Designing a nanobody against a DUF2200 protein from Agarivorans

A largely helical site that mixes hydrophobic side chains with charged ones poses a double problem: a binder has to cover the greasy surface without stripping water from charges that it cannot pair. Here the site belongs to a DUF2200 domain-containing protein from Agarivorans, possibly one domain of it, and the binder is a nanobody. All structures and changes in binding are computed, and none has been checked by measurement.

Target sequence: MKSTQEQDDQIANMVFSKIYPLYLTKVEKKARTSNELNQVISWLTGYSEAVLQKHINGSATFEAFFADATINPNAKLITGKICGYKVEEIDNPITQQVRYLDKLVDELAKGHELKKILRSA

Starting nanobody: QVQLQESGGGLVQAGGSLRLSCAASGSTFYINNMGWYRQAPGKQRELVAHSLKSGRTNYADSVKGRFTISRDNAKNTVYLQMNSLKPEDTAVYYCNAKPLIGIDDPDDYWGQGTQVTVSS

The two are predicted to dock like this:
């Protein structure tokens, strides 16, 4: 199922620092830690801990956040549904990258091993 | 944990006006598209209006020109101004939150509903 232009625009303009605390709450409710969440985000984006902390405290939209990222080449191994869309079938690059993050956070909240969440070829 | 609280329903004569309010939590307001649906007795629930996070609005044909959806971001509240009401507008009106991002359950969230009755 394809996302609409309007949905893609809405997602791209969401501010990462407003979403990060919601992700943190989601994983902490399931006894996971901020360290694990940050490892997932760093794996996906290639960001160092210092750069990630800048974004956590900053004002970048998802568009800007992912534009400076070096997406892990194994991100293409992330498959399955989130928010009603199969992640692997998403056409818009920013939307797909946000859904990669959504999916990894969901796996963390479901108790998956970090080693398996952080895809290896 | 999403909570939506509708208010402003009631009984009004045809040609009259009502303003519905839907208050949401701050996180709910930020991560969802907000809208109004209605359900008349014996009928299916139908879309009345959406207020997209982008600010774009959409209306059902039956209410265009009479109803206006608006938002107050500071109060995390969406409104439905209903003018030139007709008996056909009689229904339970539901606030709706449609997720944009995978924080909570992927399903839509619904308020409890508020009755609008338009007498002829």
């Amino acid at each position: 199922m394809k996302s609409t232009q309007e949905q893609d625009d809405q997602i791209a303009n969401m501010v990462f620092s407003k979403i990060y605390p919601l992700y943190l709450t989601k994983v902490e409710k399931k006894a996971r830690t901020s360290n694990e969440l940050n490892q997932v985000i760093s794996w996906l984006t290639g960001y160092s801990e210092a750069v990630l902390q800048k974004h956590i405290n900053g004002s970048a939209t998802f568009e800007a956040f992912f534009a400076d990222a070096t997406i892990n080449p194994n991100a293409k191994l992330i498959t399955g549904k989130i928010c009603g869309y199969k992640v692997e079938e998403i056409d818009n690059p920013i939307t797909q990258q946000v859904r990669y993050l959504d999916k990894l956070v969901d796996e963390l909240a479901k108790g998956h091993e970090l080693k398996k969440i952080l895809r290896s070829a | 944990q999403v909570q939506l609280q509708e208010s402003g329903g009631g009984l009004v004569q045809a040609g009259g006006s009502l303003r519905l309010s839907c208050a949401a939590s701050g996180s709910t307001f930020y991560i969802n598209n907000m809208g109004w649906y209605r359900q008349a007795p014996g009928k299916q629930r139908e879309l009345v209006a959406h207020s997209l996070k982008s600010g774009r609005t959409n209306y059902a044909d039956s209410v265009k020109g009479r109803f206006t959806i608006s938002r107050d971001n500071a109060k995390n509240t969406v409104y439905l101004q209903m003018n030139s009401l007709k008996p056909e507008d009689t229904a339970v009106y539901y606030c709706n939150a449609k997720p944009l991002i995978g924080i909570d359950d992927p399903d839509d969230y619904w308020g409890q509903g508020t009755q609008v009755t338009v007498s002829s």

Numbering runs sequentially along each chain, not by an antibody scheme. Each round makes substitutions in the baseline, the best nanobody so far.

Round 1 makes S27G+Y30M+N33L in CDR1. Ser27 rests on target Leu22, Tyr30 lies against target Met14, Lys18 and Ile19 and hydrogen-bonds to the Val15 backbone, and Asn33 hydrogen-bonds to target Gln10. Predicted binding is about the same, so the baseline stays. In a shifted pose, Gly27 has no steady contact, Met30 keeps only target Met14, and Leu33 meets target Met1. New salt bridges from binder Asp105 to target Lys30 and Lys110 may offset the losses.

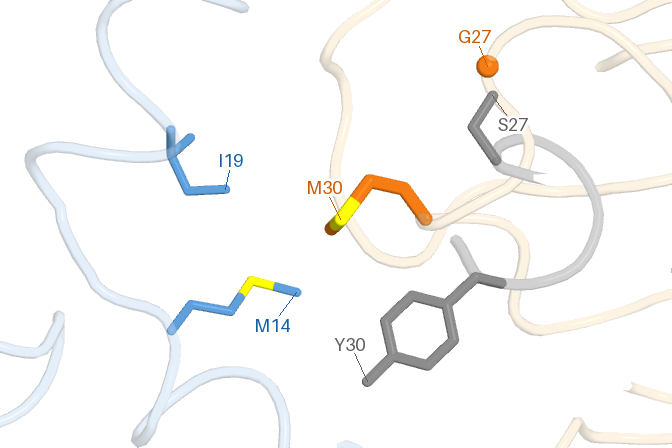
Y30M and S27G near target Met14 and Ile19, with the old binder laid onto the new pose, old side chains gray, new ones orange and target residues blue. In every panel, a dashed line is a polar contact in that particular model; the description keeps to bonds found in a majority of the models.

Round 2 makes G102K in CDR3, where the glycine forms backbone hydrogen bonds to target Lys26 and Asp102. Predicted affinity increases, and G102K is carried forward. The lysine keeps those bonds and lies against target Ile82 and Asp106, probably gaining from a long aliphatic stem and a positive tip near an acid.

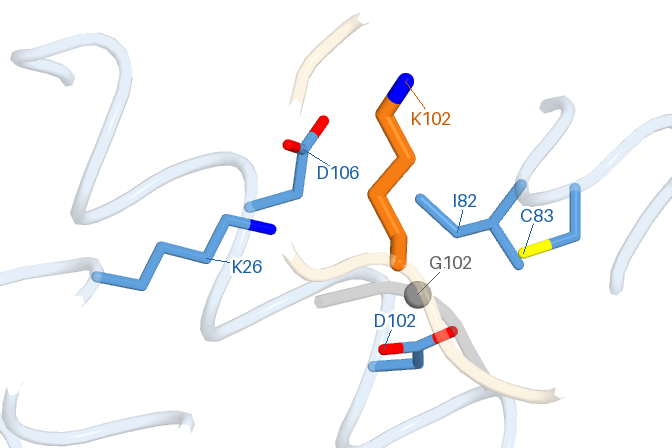
G102K with target Lys26, Ile82, Cys83, Asp102 and Asp106.

Round 3, R56G, removes a CDR2 arginine that forms a salt bridge with target Glu6. Predicted affinity is essentially unchanged, and Arg56 stays. The glycine only grazes Glu6, so the bridge seems worth little, perhaps because water solvates both charges about as well.

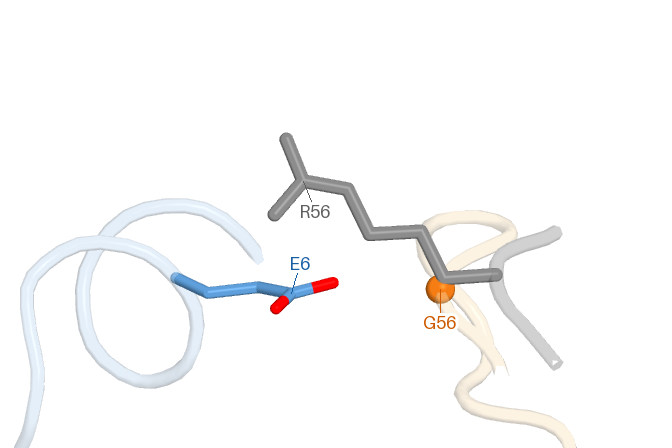
R56G beside target Glu6.

Round 4 tries Y30L, replacing the ring that contacts target Lys18, Ile19 and the Val15 backbone. Predicted binding is stronger, and Y30L joins the baseline. Leu30 only brushes the target, but the pose shifts: binder Phe29 settles on target Ile19, and the backbones of binder Phe29 and Ile31 bond to target Gln10, while binder Lys53 leaves target Met14. The smaller side chain probably lets the loop seat better.

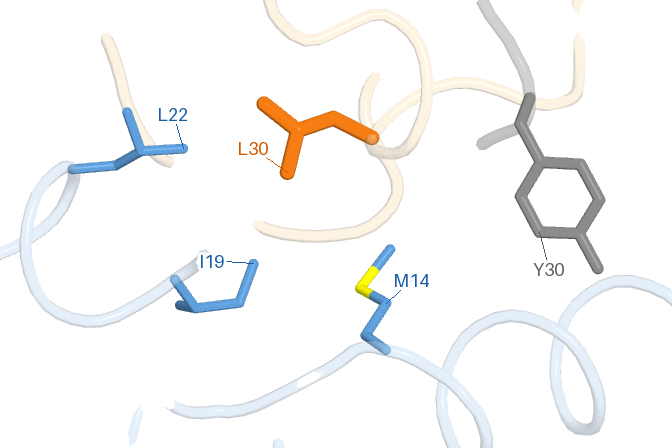
Y30L near target Met14, Ile19 and Leu22, with the old binder laid onto the new pose.

Round 5 makes L100Y in CDR3. The leucine nestles among target Gln7, Gln10, Ile11 and Met14, with a backbone bond to Arg99. Predicted affinity decreases. Tyrosine keeps these contacts, but the CDR1 backbone bonds to target Gln10 disappear, as does a bond from binder Asn32 to target Glu6. The larger ring may nudge CDR1 out of place.

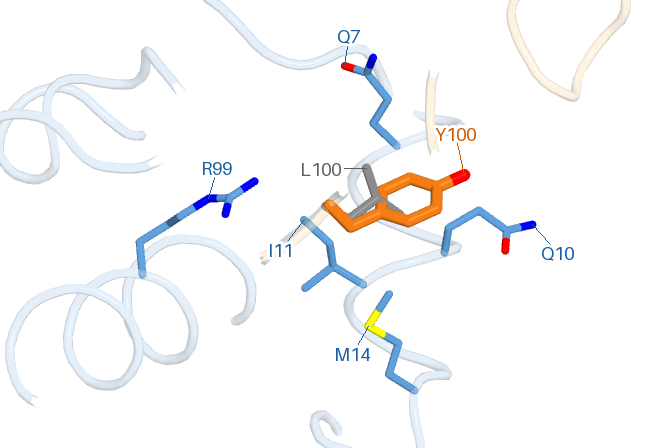
L100Y among target Gln7, Gln10, Ile11, Met14 and Arg99.

Round 6 spans all three loops with I31V+S54Y+I101S. The Ile31 backbone bonds to target Gln10, Ser54 hydrogen-bonds to target Glu6, and Ile101 sits against target Ile19 and Asp102. Predicted binding is far weaker, and no reliable pose emerges. Lost hydrophobic bulk at 101 or crowding at 54 could be responsible, but the effects cannot be separated.

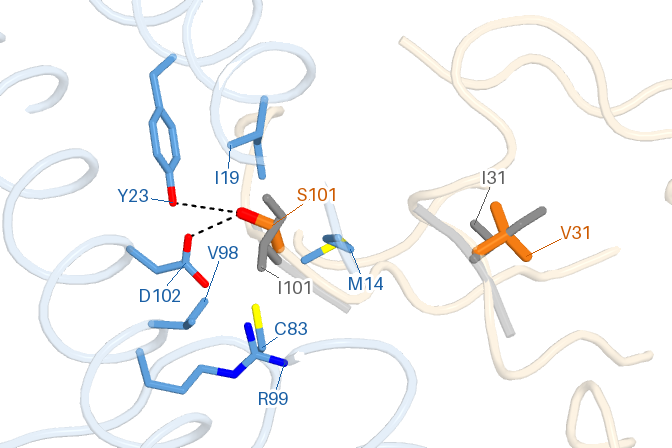
I101S and I31V with target Met14, Ile19, Tyr23, Cys83, Val98, Arg99 and Asp102.

Round 7, K98R, changes a CDR3 lysine that has no lasting contact with the target. Predicted affinity decreases. The arginine keeps the charge and merely skims target Met1 and Cys83, so the contacts do not explain the loss.

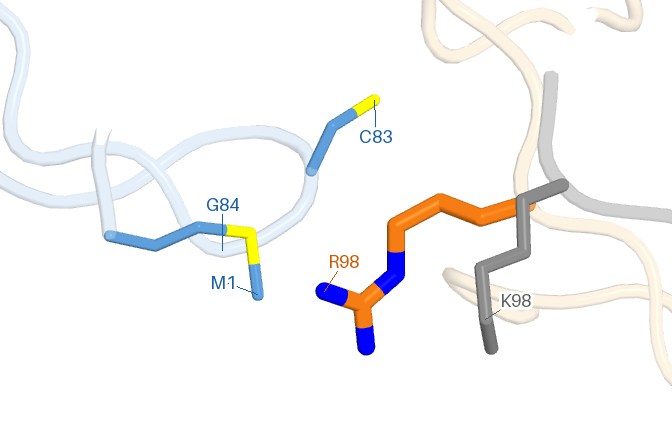
K98R near target Met1, Cys83 and Gly84.

Round 8 combines L30I+L52R+I103W. Leu30 touches the target lightly, Leu52 in CDR2 rests on target Glu6, and Ile103 in CDR3 fits against target Leu22 and Tyr23. Predicted affinity decreases sharply. All the new side chains make only glancing contact, and binder Lys102 loses its backbone bonds to target Lys26 and Asp102. The bulky tryptophan next door may lift the loop, although it is not tested alone.

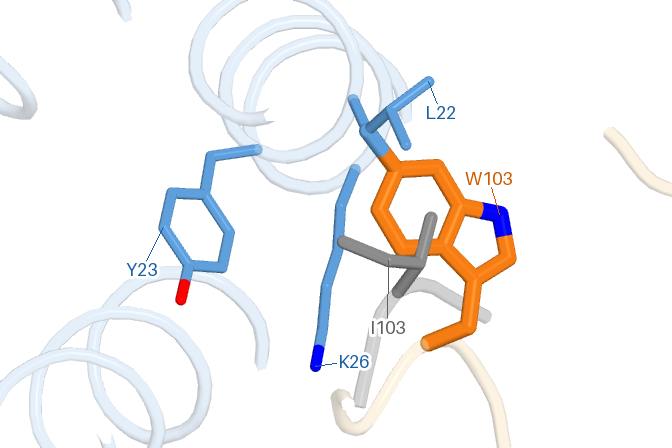
I103W with target Leu22, Tyr23 and Lys26.

Round 9 makes L100N, at the leucine lying among target Gln7, Gln10, Ile11 and Met14. Predicted binding is much weaker. Asparagine retains Ile11, Met14 and the backbone bond to target Arg99, but CDR1 loses its hold on target Gln10 and Ile19. A polar amide is probably a poor match for this partly greasy patch.

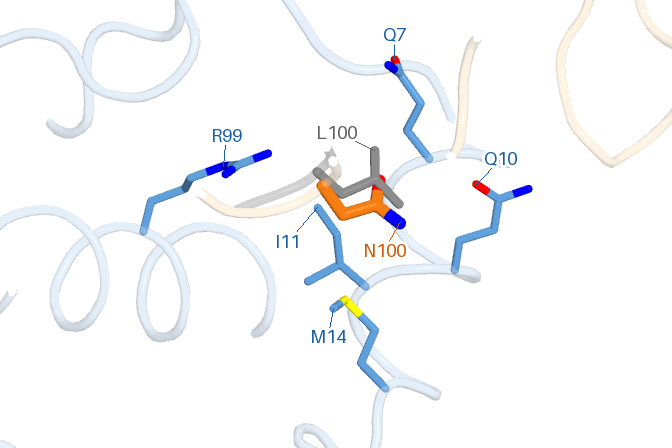
L100N among target Gln7, Gln10, Ile11, Met14 and Arg99.

Round 10 tries N32Y+N33D+K53Y. Asn32 hydrogen-bonds to target Glu6 and Gln10, Asn33 brushes target Gln7, and the Lys53 backbone in CDR2 bonds to target Glu6. The result is weaker predicted binding. The pose moves, bringing Tyr53 onto target Gln10 and Met14, while Tyr32 finds no steady partner and Asp33 only grazes Gln10. The new CDR2 contacts apparently fail to repay the hydrogen bonds that CDR1 gives up.

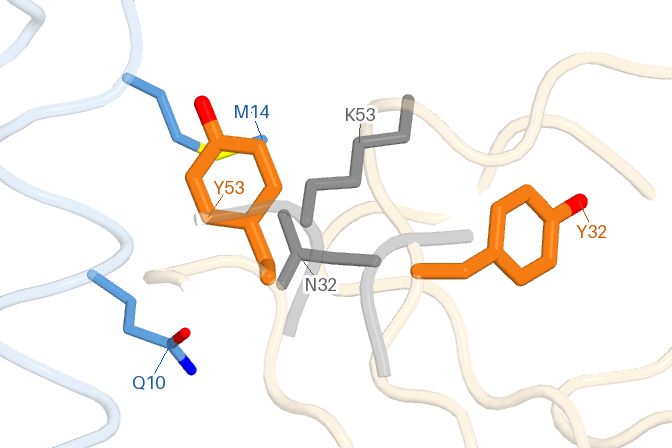
K53Y and N32Y near target Gln10 and Met14, with the old binder laid onto the new pose.

Round 11, I103L, swaps the isoleucine on target Leu22 and Tyr23 for its isomer. Predicted affinity decreases. Leucine touches the same residues, but binder Asp105 loses a salt bridge to target Lys30. Isoleucine branches closer to the backbone, which may help shape this stretch of CDR3.

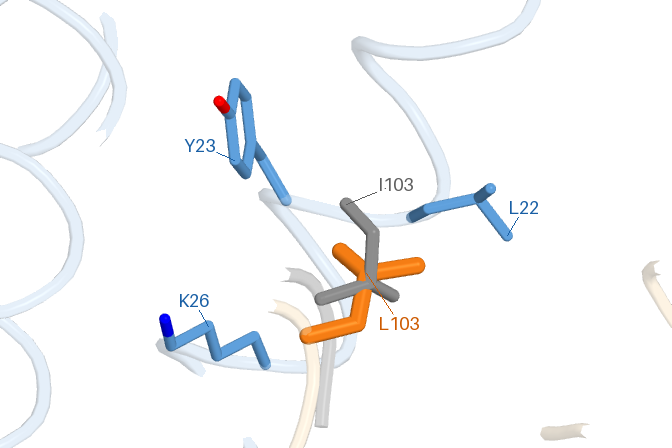
I103L with target Leu22, Tyr23 and Lys26.

Round 12 makes L30F, where the leucine lightly touches target Gln10, Met14, Ile19 and Leu22. Predicted binding is weaker. The ring lies on target Lys18, Ile19 and Leu22, much as the original tyrosine did, while binder Phe29 leaves Ile19 and the CDR1 backbone releases Gln10. An aromatic residue here seems to gain contact at its neighbours' expense.

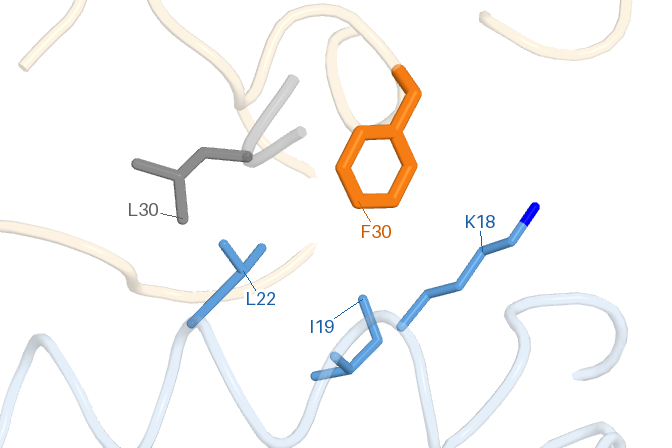
L30F near target Lys18, Ile19 and Leu22, with the old binder laid onto the new pose.

Round 13 tests K102F. In this baseline the lysine lies along target Ile82 and forms a salt bridge with target Asp106, close to the like charge of target Lys110. Predicted affinity decreases. Phenylalanine keeps the backbone bonds and contacts target Ile82 and Cys83, but cannot pair with Asp106, and the bridge from binder Asp105 to target Lys30 also goes. Charge pairing appears to matter more here than extra hydrophobic surface.

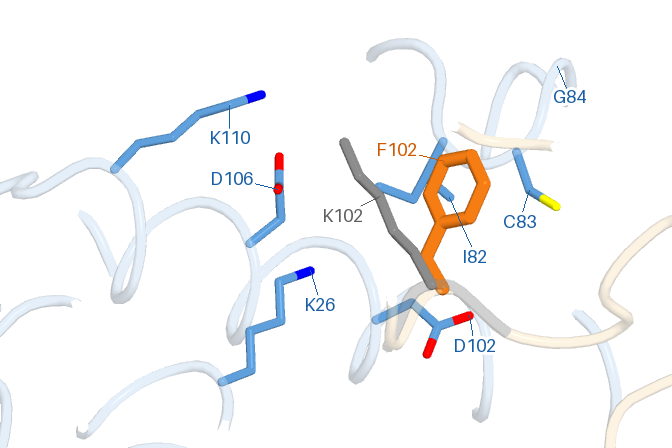
K102F with target Lys26, Ile82, Cys83, Gly84, Asp102, Asp106 and Lys110.

Round 14 combines L30I+L100Y+P106G. Leu30 makes only light contact, Leu100 sits among target Gln7, Gln10, Ile11 and Met14, and Pro106 in CDR3 has no steady partner. Predicted affinity increases, and all three enter the baseline. Ile30 still touches lightly, Tyr100 covers target Gln10, Ile11 and Met14, and Gly106 remains without a partner. The hydrogen bonds lost in round 5 go again, but binder Gln1 now reaches target Thr25 and the Leu22 backbone, and binder Ser27 rests on Leu22. Since L100Y alone was unfavorable, context evidently matters. Glycine may let CDR3 relax around the ring, but no single substitution can take the credit.

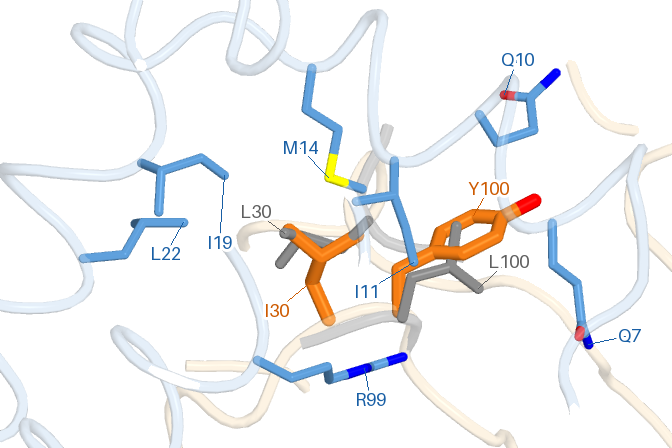
L100Y and L30I with target Gln7, Gln10, Ile11, Met14, Ile19, Leu22 and Arg99.

Round 15 makes Y100F+D104E+D105P in CDR3. Tyr100 covers target Gln10, Ile11 and Met14, Asp104 grazes target Lys26, and Asp105 pairs with target Lys30. Predicted binding is far weaker, with no dependable placement of the nanobody. Proline removes a charge and constrains the backbone, making it a plausible but unproven cause.

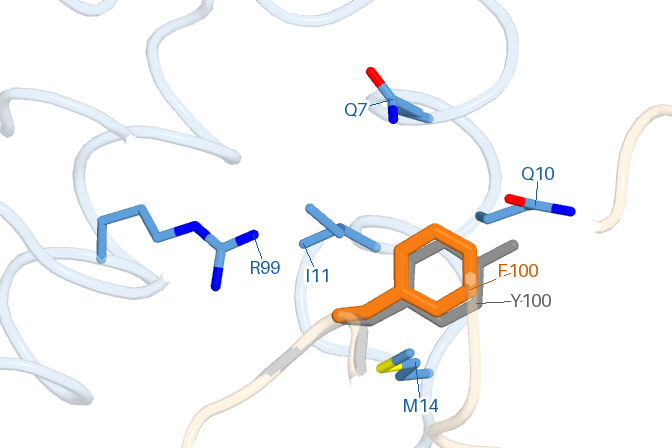
Y100F with target Gln7, Gln10, Ile11, Met14 and Arg99.

Round 16, S54A+Y100D+D105L, changes the serine bonded to target Glu6, the tyrosine on target Ile11 and Met14, and the aspartate paired with target Lys30. Predicted affinity decreases steeply, and again no trustworthy pose is found. Placing a charge against hydrophobic residues while removing polar partners elsewhere could hurt at any of these positions.

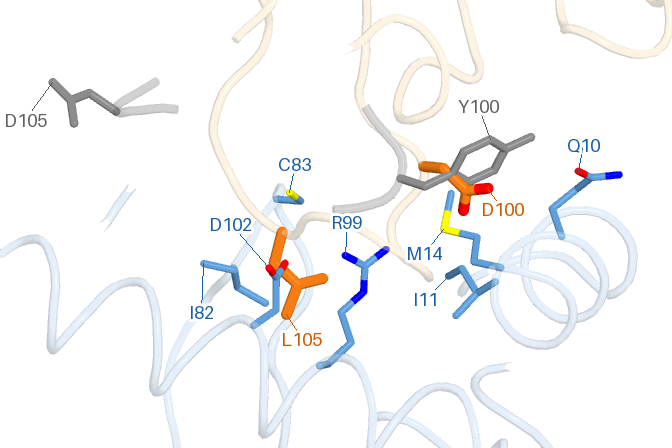
Y100D and D105L laid onto the earlier pose, with target Gln10, Ile11, Met14, Ile82, Cys83, Arg99 and Asp102.

Round 17 makes D107T, at a CDR3 aspartate that just brushes target Cys83. Predicted binding is weaker, so Asp107 stays. Threonine makes no steady contact, and so small a change at the interface leaves the result unexplained.

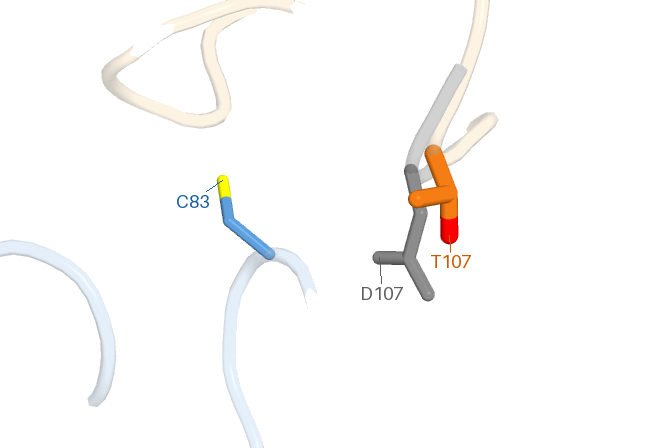
D107T near target Cys83.

The best design overall is the round 14 baseline, which differs from the start by Y30I+L100Y+G102K+P106G. Its predicted binding is far stronger than that of the starting nanobody, and its interface is modelled with confidence.

Final nanobody: QVQLQESGGGLVQAGGSLRLSCAASGSTFIINNMGWYRQAPGKQRELVAHSLKSGRTNYADSVKGRFTISRDNAKNTVYLQMNSLKPEDTAVYYCNAKPYIKIDDGDDYWGQGTQVTVSS

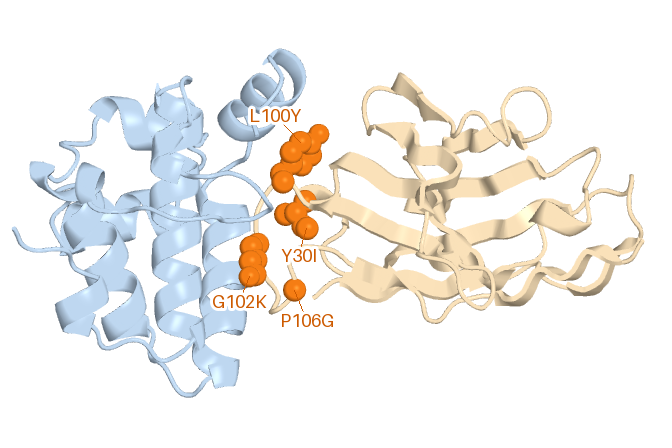
The final complex, with the target pale blue, the binder pale orange and side chains that differ from the start as orange spheres.

The predictions favor a binder anchored by CDR3. Position 100 suits a sizeable, mostly hydrophobic side chain against target Ile11 and Met14: leucine, or tyrosine when accompanied by binder Ile30 and Gly106. Isoleucines at 101 and 103 cover target Ile19 and Leu22. Lysine at 102 pairs with target Asp106 while its backbone holds target Lys26 and Asp102, and aspartate at 105 pairs with target Lys30. In CDR1, a modest aliphatic residue at 30 appears to leave room for binder Phe29 on target Ile19. Binder Gln1 and Ser27 add contact at target Leu22, and binder Ser54 bonds to target Glu6, whereas the salt bridge from binder Arg56 looks dispensable.

The predictions disfavor aromatic rings at binder positions 30 and 102, a small polar residue at 100, and even the mild substitutions I103L, K98R and D107T. Replacing binder Ser54, Ile101 or Asp105 also looks risky, although that evidence comes only from combined substitutions.